# Reviewing nanobody edits against an acetyltransferase

The target is an acetyltransferase, possibly a single domain of it.

Target sequence: MSTVEPNVILRGGPSTYLSEEQRICHVERLDEKLKLPRGDRYEHFEPTAESEVHEGVALRVFTWTGATQFAE

Starting nanobody, numbered sequentially along the chain: EVQLVESGGGLVQPGGSLRLSCAASGFLSSQDAVGWFRQAPGQEREFVAWIFNFNGGTYYSDSAKGRFTISRDNAKNTVYLQMNSLKPEDTGVYFCAKLDIFNTGSDDDISWGQGTQVTVSS

Modelled complex:
């Protein structure tokens, strides 16, 4: 079981896709876009300059910027 | 490069069960999502399920919810799809898919397996 401390919070996007717990995660690169699969599409989250404090931990905000289909 | 090998397909009667396996030849890292798609003859490939390594979350198609369960065994580098209450409309080739969800170098970074045939027929 990993005990890696979270550093990111994902904001925006489809409301039923990720629970609030699932939106808090650890990413290896804070300056790179994330592509999360939802069905047969990607949900895009891009880093911002903002942070939020959650239970005493500073989390970098990534904001949803749209969805794209998988390339064929 | 990670290669995916599916197994566990076969012929089963309606109401039966099958467990599919997707074995990865490389690391399944915390940055991976692994999932299953299926394709019936004359149909487009359709999503079945995803499992996300970074948060352990799962996401299912409407047709899979309540009947199929995706799971992961990191020690074996293997993802499973447990399929219960199978119906003839579940017939098709099931493909394993993997992507690095934090990879910013390519928009088309899905690795696909070769597929395993599932046939549900009396």

All structures and binding effects described here are computed predictions, not laboratory measurements.

## Round 1: S106Y+I110V

S106Y+I110V, both in CDR3, leaves computed binding about level. The smaller valine keeps the isoleucine's contact with target F70, while the new tyrosine only grazes target K35 from a position that had no steady partner. Binder Q31 and F102 pick up contacts with target E28, to no net benefit. The starting design remains the incumbent.

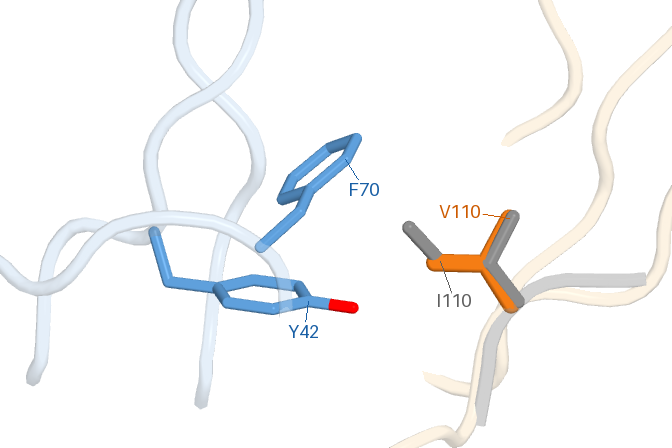
I110V beside target Y42 and F70, with the old side chain in gray, the new one in orange and target residues in blue. In every panel, a dashed line is a polar contact in that particular model; some don't hold up in repeat predictions, and the text doesn't count them.

## Round 2: A33L+I110Q

With A33L+I110Q, in CDR1 and CDR3, computed binding goes down, and the pair is dropped. In the incumbent, A33 rests against target P37 and I110 against target F70. The variant cannot be placed reliably, so its contacts are unknown. Leucine may crowd the proline, or polar glutamine may suit the aromatic ring poorly.

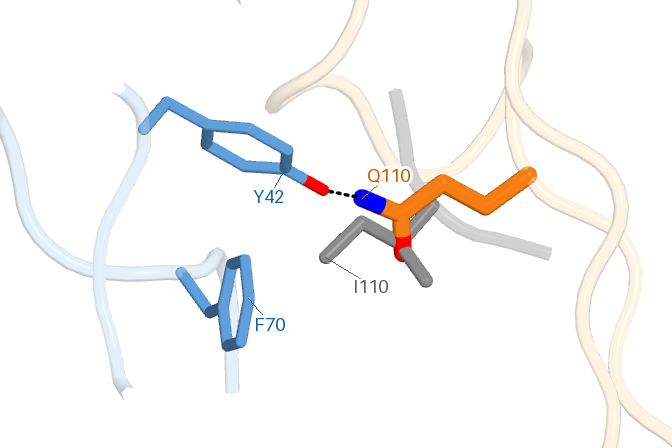
I110Q with target Y42 and F70.

## Round 3: F52K+N103L

F52K+N103L sends computed binding sharply down, and the incumbent stands. Binder F52, in CDR2, lies against target Y17 and P37, whereas N103, in CDR3, only brushes target K35. No dependable pose emerges for the variant. Putting a flexible, charged lysine against two rings is a plausible cost, but the leucine's share cannot be separated out.

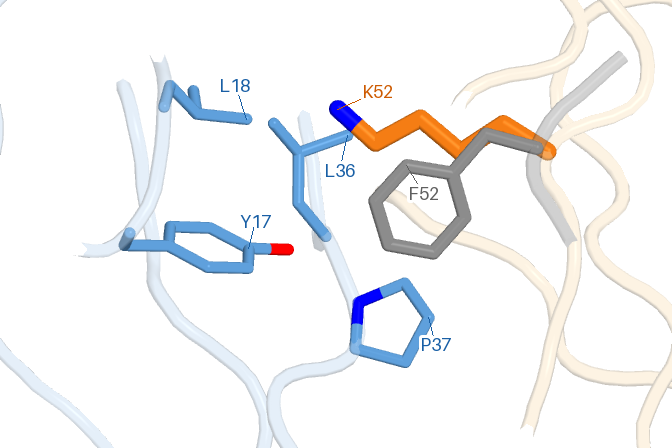
F52K, laid onto the earlier design's pose, with target Y17, L18, L36 and P37.

## Round 4: N103D

On the single CDR3 edit N103D, computed binding goes up. Where asparagine hardly reached target K35, aspartate sits against target K33 and K35 and forms a backbone-to-backbone hydrogen bond with K33. Binder D109 also meets target K35, and binder Q31 gains hydrogen bonds to the backbone of target H26 and E28.

The two side chains are nearly the same size, so the likely explanation is that negative charge draws the loop toward this lysine-bearing stretch. N103D joins the incumbent.

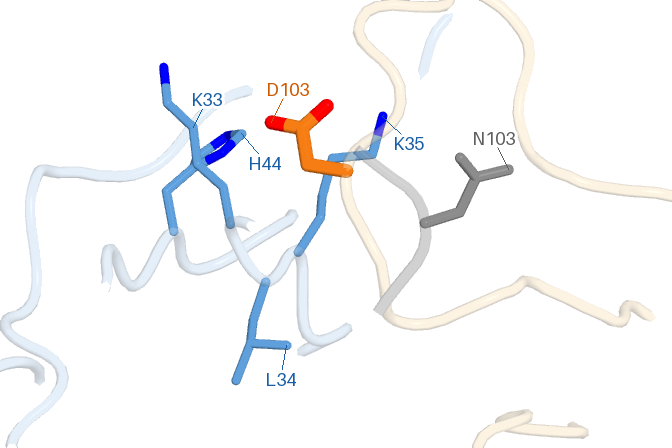
N103D, with the old binder laid onto the new pose, beside target K33, L34, K35 and H44.

## Round 5: S30E+D100G

Computed binding goes down with S30E+D100G, and neither edit is kept. Both sites are peripheral: CDR1 position 30 trades a faint touch on target E28 for one on V4, and CDR3 position 100 still grazes target K35 but no longer R29. Binder Q31 loses its bond to target E28, and binder D109 leaves target K35. Glycine may loosen CDR3, though the edited residues' own contacts explain little.

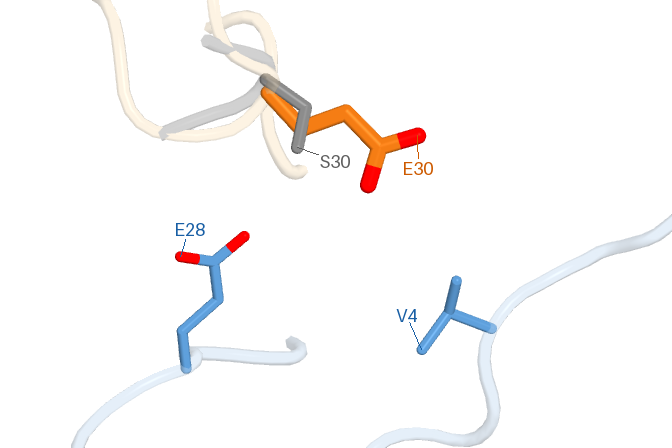
S30E with target V4 and E28.

## Round 6: D107M

D107M, in CDR3, takes computed binding down and is discarded. The aspartate makes only glancing contact with target A71, and the variant has no trustworthy pose, so contacts do not explain the loss. A long hydrophobic side chain may disturb how the loop sits.

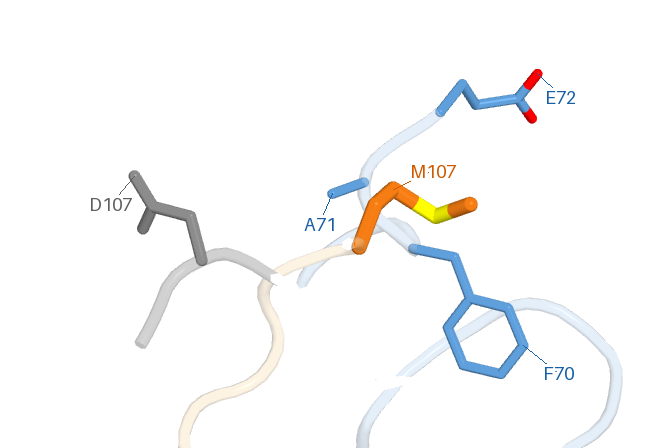
D107M, laid onto the earlier design's pose, with target F70, A71 and E72.

## Round 7: L99I

After L99I, in CDR3, computed binding holds steady. Isoleucine keeps the leucine's contacts with target P37 and Y42 and also reaches F70, while binder D103 gains a hydrogen bond to target H44. This ring-lined patch seems to accept either branching pattern. The incumbent keeps L99.

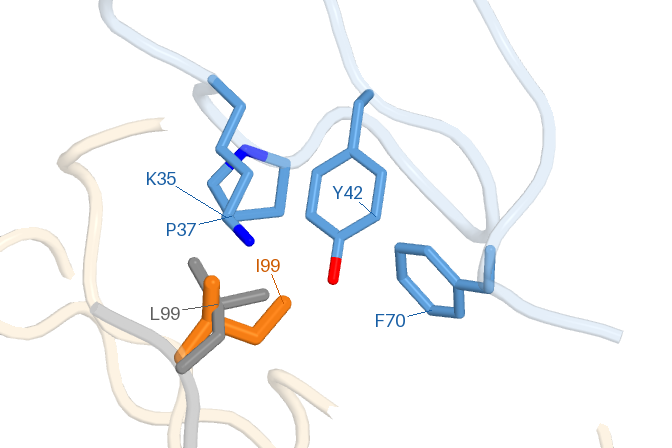
L99I among target K35, P37, Y42 and F70.

## Round 8: F102L

The CDR3 edit F102L makes little difference to computed binding and is not adopted. Phenylalanine spans target V27, R29, E32 and L34, while leucine retains only E32. Binder Q31 loses its bond to target H26, and binder W50 its side-on contact with target G39. Binder D103 now touches target L34, which may partly compensate, but the contacts alone would suggest a loss.

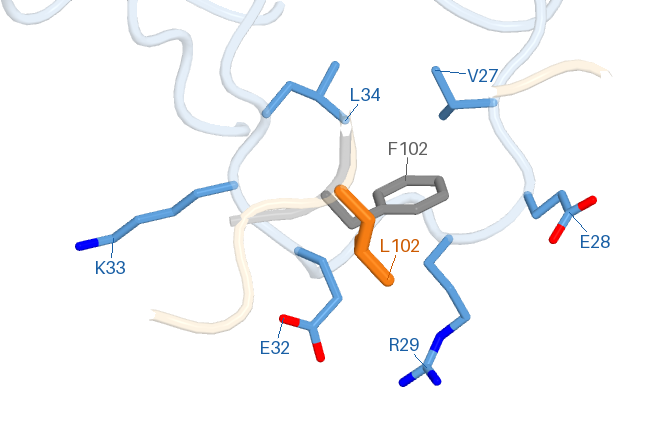
F102L with target V27, E28, R29, E32, K33 and L34.

## Round 9: F54I+L99T

F54I+L99T, in CDR2 and CDR3, moves computed binding up. Binder I54 keeps the phenylalanine's contacts with target C25 and L36 and adds a main-chain hydrogen bond with target H26, perhaps because a smaller side chain lets the backbones approach. Binder T99 stays against target P37 and Y42 and now hydrogen-bonds to that tyrosine.

Elsewhere, binder D103 bonds to target H44, while binder I101 and D109 lose touch with target L34 and K35, respectively. Neither edit is tested alone, so the credit belongs to the pair, and both enter the incumbent.

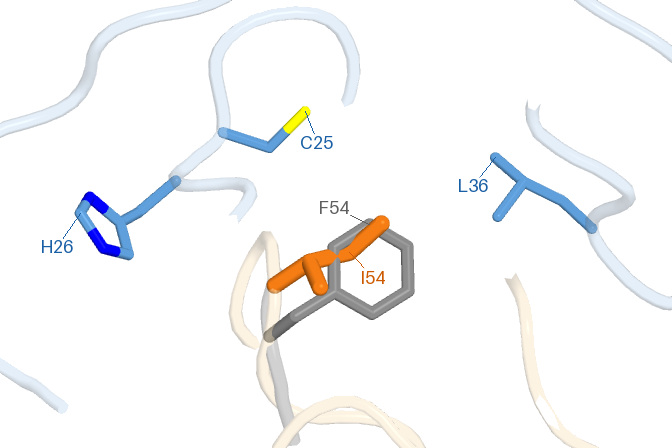
F54I beside target C25, H26 and L36.

## Round 10: W50H+I101V

Under W50H+I101V, computed binding goes down steeply, and the pair is rejected. In CDR2, histidine preserves the tryptophan's hydrogen bond to the target G39 backbone and lies against target P37 and R38, but no longer covers G39 or F70. In CDR3, valine keeps both the backbone bond with target K35 and the contact with L36. Binder D103 exchanges its bond to target H44 for a salt bridge with K33.

The loss of tryptophan's broad nonpolar face is the likelier cause, although the valine cannot be cleared.

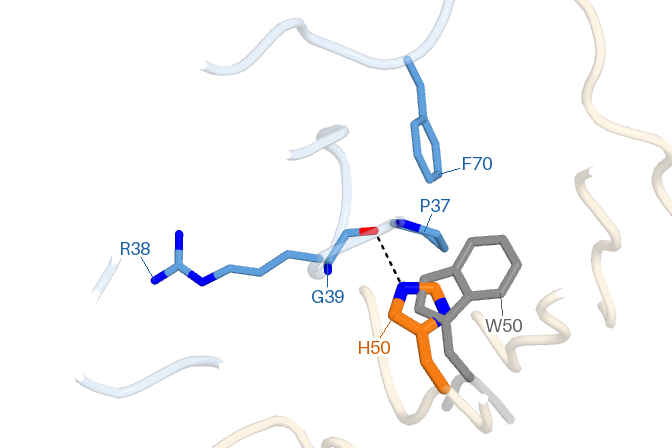
W50H with target P37, R38, G39 and F70.

## Round 11: G56I+F102D

G56I+F102D brings computed binding down, leaving the incumbent in place. CDR2 position 56, previously almost free of the target, gains contact with target L36 and a backbone hydrogen bond to Q22. Binder D102, however, gives up the phenylalanine's whole patch and merely skims target R29 and K33. Binder I54 loses target H26 and L36, and new contacts from binder D107, including a salt bridge with target K33, do not offset the losses.

Aspartate may be unwelcome near target V27, L34 and acidic E32, or binder I56 may displace I54.

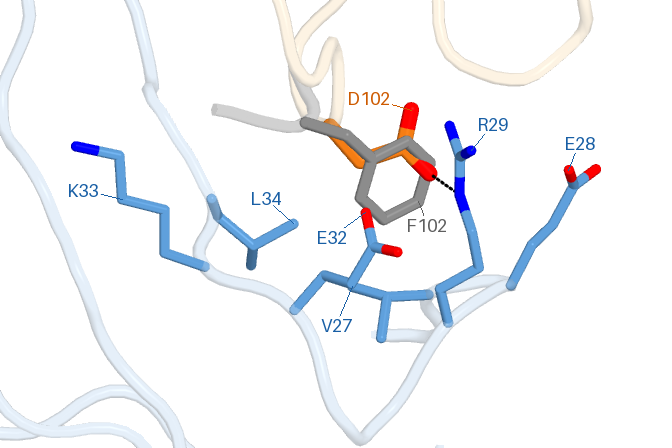
F102D with target V27, E28, R29, E32, K33 and L34.

## Round 12: I101Q

With I101Q alone, computed binding goes down, so isoleucine stays. Glutamine keeps the backbone bond with target K35 but loses the contact with target L36. Among other shifts, binder D103 leaves target K35 and forms a salt bridge with K33, and binder Q31 loses its bond to target E28. Backbone pairing appears insufficient here without a nonpolar side chain against the target leucine.

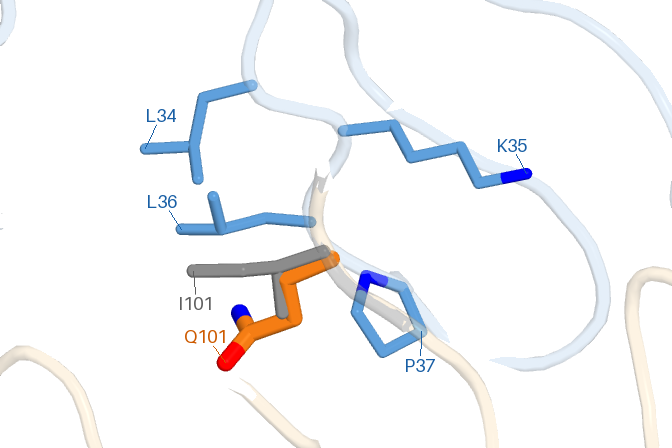
I101Q along target L34, K35, L36 and P37.

## Round 13: N55D+D100N

N55D+D100N shifts a negative charge from CDR3 to CDR2, and computed binding goes down. Binder N55 hydrogen-bonds to the target Q22 backbone and touches Q22 and C25, whereas aspartate only grazes C25. Neighboring binder I54 loses target C25, L36 and its backbone bond with H26. Position 100 remains marginal to target K35.

Aspartate lacks the amide that lets asparagine donate a hydrogen bond, which could unseat CDR2, though the pairing leaves this unproven. Neither edit carries forward.

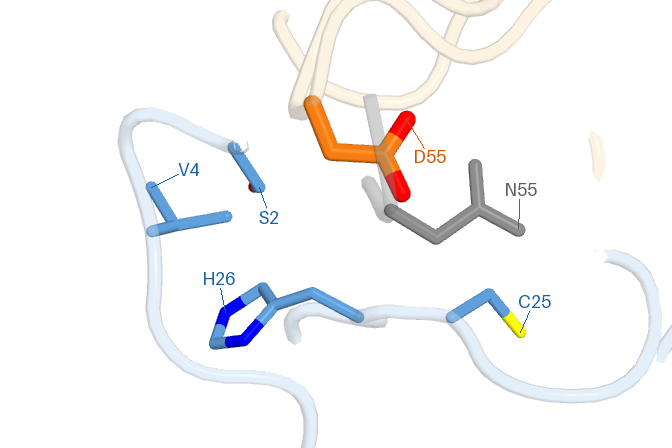
N55D, with the old binder laid onto the new pose, near target S2, V4, C25 and H26.

## Round 14: D107G

Computed binding is essentially unchanged by D107G, and the incumbent stays. Faint contacts with target K35, Y42, F70 and A71 give way to a backbone bond with A71, while binder W50 eases off target G39. Since the charge is dispensable here, the loss in round 6 more likely reflects adding methionine than removing aspartate.

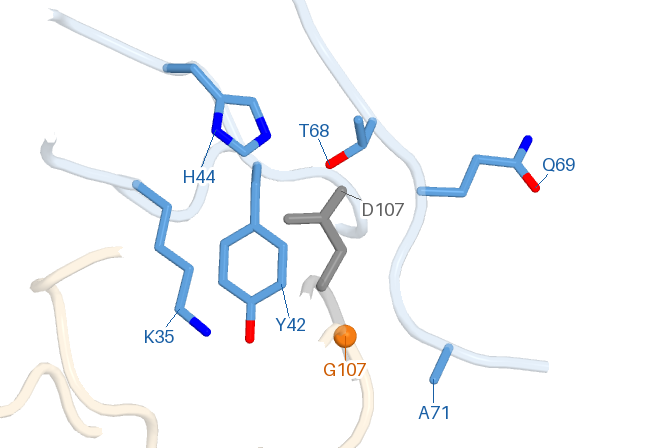
D107G with target K35, Y42, H44, T68, Q69 and A71.

## Round 15: T99V+F102L

T99V+F102L leaves computed binding roughly where it was and is not retained. Valine matches threonine's shape and still meets target P37 and Y42, but cannot form the hydrogen bond. Leucine again holds only target E32, while binder I101 regains target L34. The threonine hydroxyl therefore looks inessential, which hints, without proof, that F54I matters more in round 9.

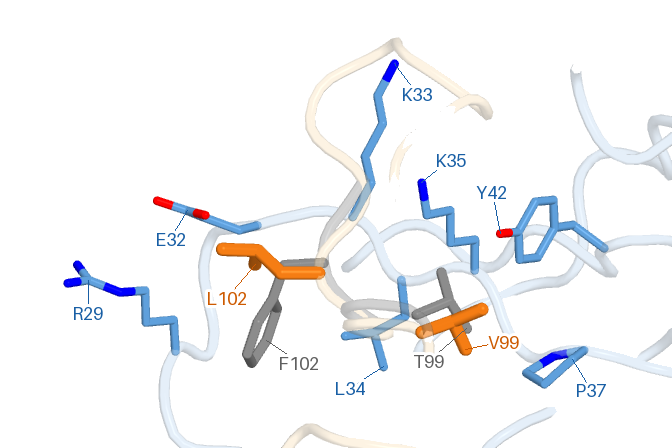
T99V+F102L with target R29, E32, K33, L34, K35, P37 and Y42.

## Round 16: F52Y+D100S

With F52Y+D100S, computed binding goes up. In the incumbent, F52 by now touches target Y17 and P37 only lightly. Tyrosine settles against both and hydrogen-bonds to Y17 and to the P37 backbone, and binder W50 adds contact with target R38. Serine, like the aspartate before it, just brushes target K35.

Keeping the ring while adding a hydroxyl with partners in reach is the natural explanation, though serine may contribute indirectly. Both edits pass into the incumbent.

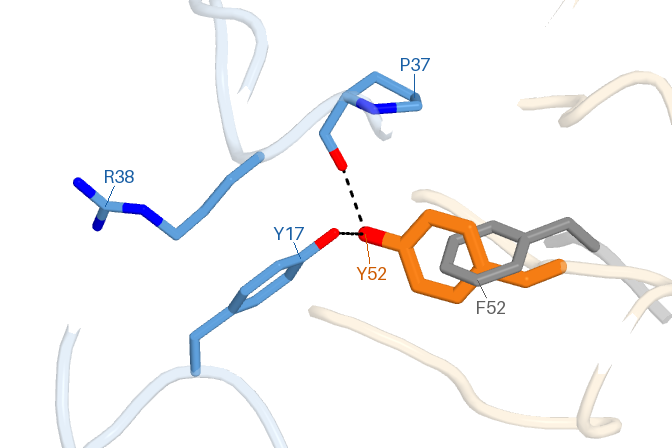
F52Y beside target Y17, P37 and R38.

## Round 17: G57A

G57A, in CDR2, has no appreciable effect on computed binding. The added methyl turns a passing touch on Q22, in a target helix, into steady contact, but probably buries too little surface to matter. The incumbent keeps glycine.

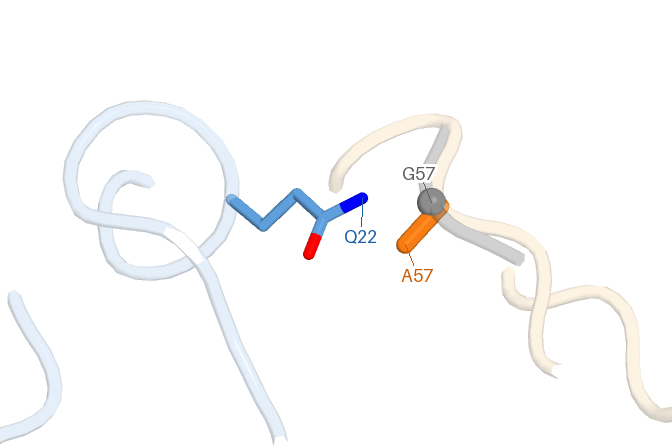
G57A next to target Q22.

## Round 18: Y52F+T104I

Y52F+T104I drives computed binding far down and is set aside. Phenylalanine lacks the hydroxyl that can bond to target Y17 and P37, while CDR3 residue T104 has only slight contact with target R29 and E32 to lose. The variant's placement is too uncertain to read. Earlier incumbents dock with F52, so the reversal alone may not explain so large a drop, and isoleucine may also upset CDR3.

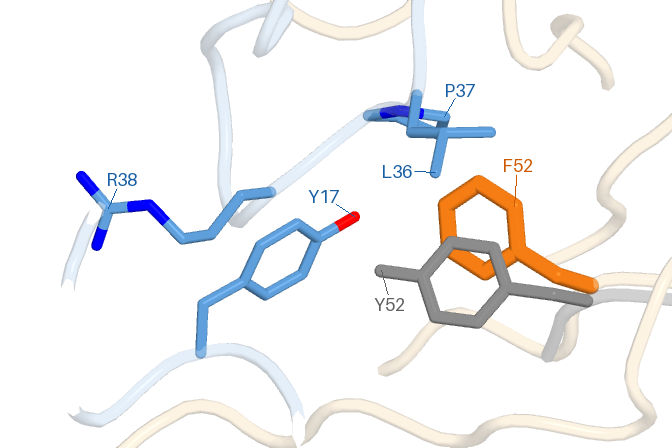
Y52F, laid onto the earlier design's pose, with target Y17, L36, P37 and R38.

## Round 19: I54V+F102W

Computed binding stays about even with I54V+F102W, and the incumbent is unchanged. Valine keeps target C25 and the backbone bond with H26, trading L36 for V27. Tryptophan covers target V27, R29, E32 and L34 just as phenylalanine does, so the larger ring finds no new partner. Both sites seem to tolerate conservative changes in size.

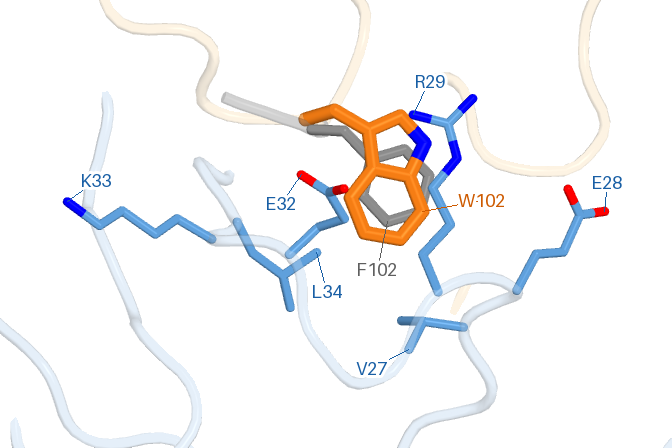
F102W with target V27, E28, R29, E32, K33 and L34.

## The final design

The best design is the incumbent from round 16, which carries F52Y+F54I+L99T+D100S+N103D. Its computed binding is far above that of the start, and its interface is predicted with moderate confidence.

Final sequence: EVQLVESGGGLVQPGGSLRLSCAASGFLSSQDAVGWFRQAPGQEREFVAWIYNINGGTYYSDSAKGRFTISRDNAKNTVYLQMNSLKPEDTGVYFCAKTSIFDTGSDDDISWGQGTQVTVSS

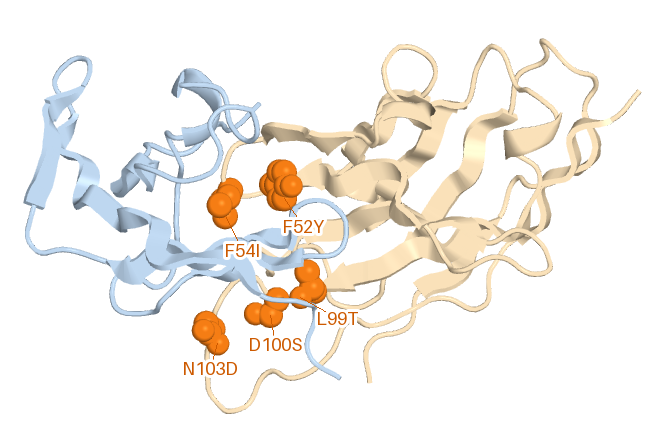
The whole final complex, with the target in pale blue, the binder in pale orange and side chains that differ from the start as orange spheres.

## What this target wants from a binder

The predictions favor aromatic cover around target P37. Binder W50 reaches from there to target G39 and F70, and binder Y52 combines ring contact with hydrogen bonds to target Y17 and P37. Binder A33, F37, F47, Y59 and I110 complete this face. Binder position 99 accepts leucine, isoleucine, threonine or valine.

Along target K33 to L36, they favor backbone pairing by CDR3, supported by a hydrophobic side chain at binder 101 and aspartate at 103 near the lysines. Binder 102 tolerates phenylalanine, leucine or tryptophan. Around target Q22 to E28, they favor isoleucine or valine at binder 54, with binder N55 and Q31 bonding to the target backbone.

The clearest edits to avoid are I101Q and D107M, each of which lowers computed binding alone. A smaller ring at binder 50, lysine at 52, aspartate at 55 or 102, leucine at 33, isoleucine at 104 and glutamine at 110 are also suspect, but are seen only in pairs. Extra contacts at peripheral binder positions such as 57 and 107 bring no predicted gain.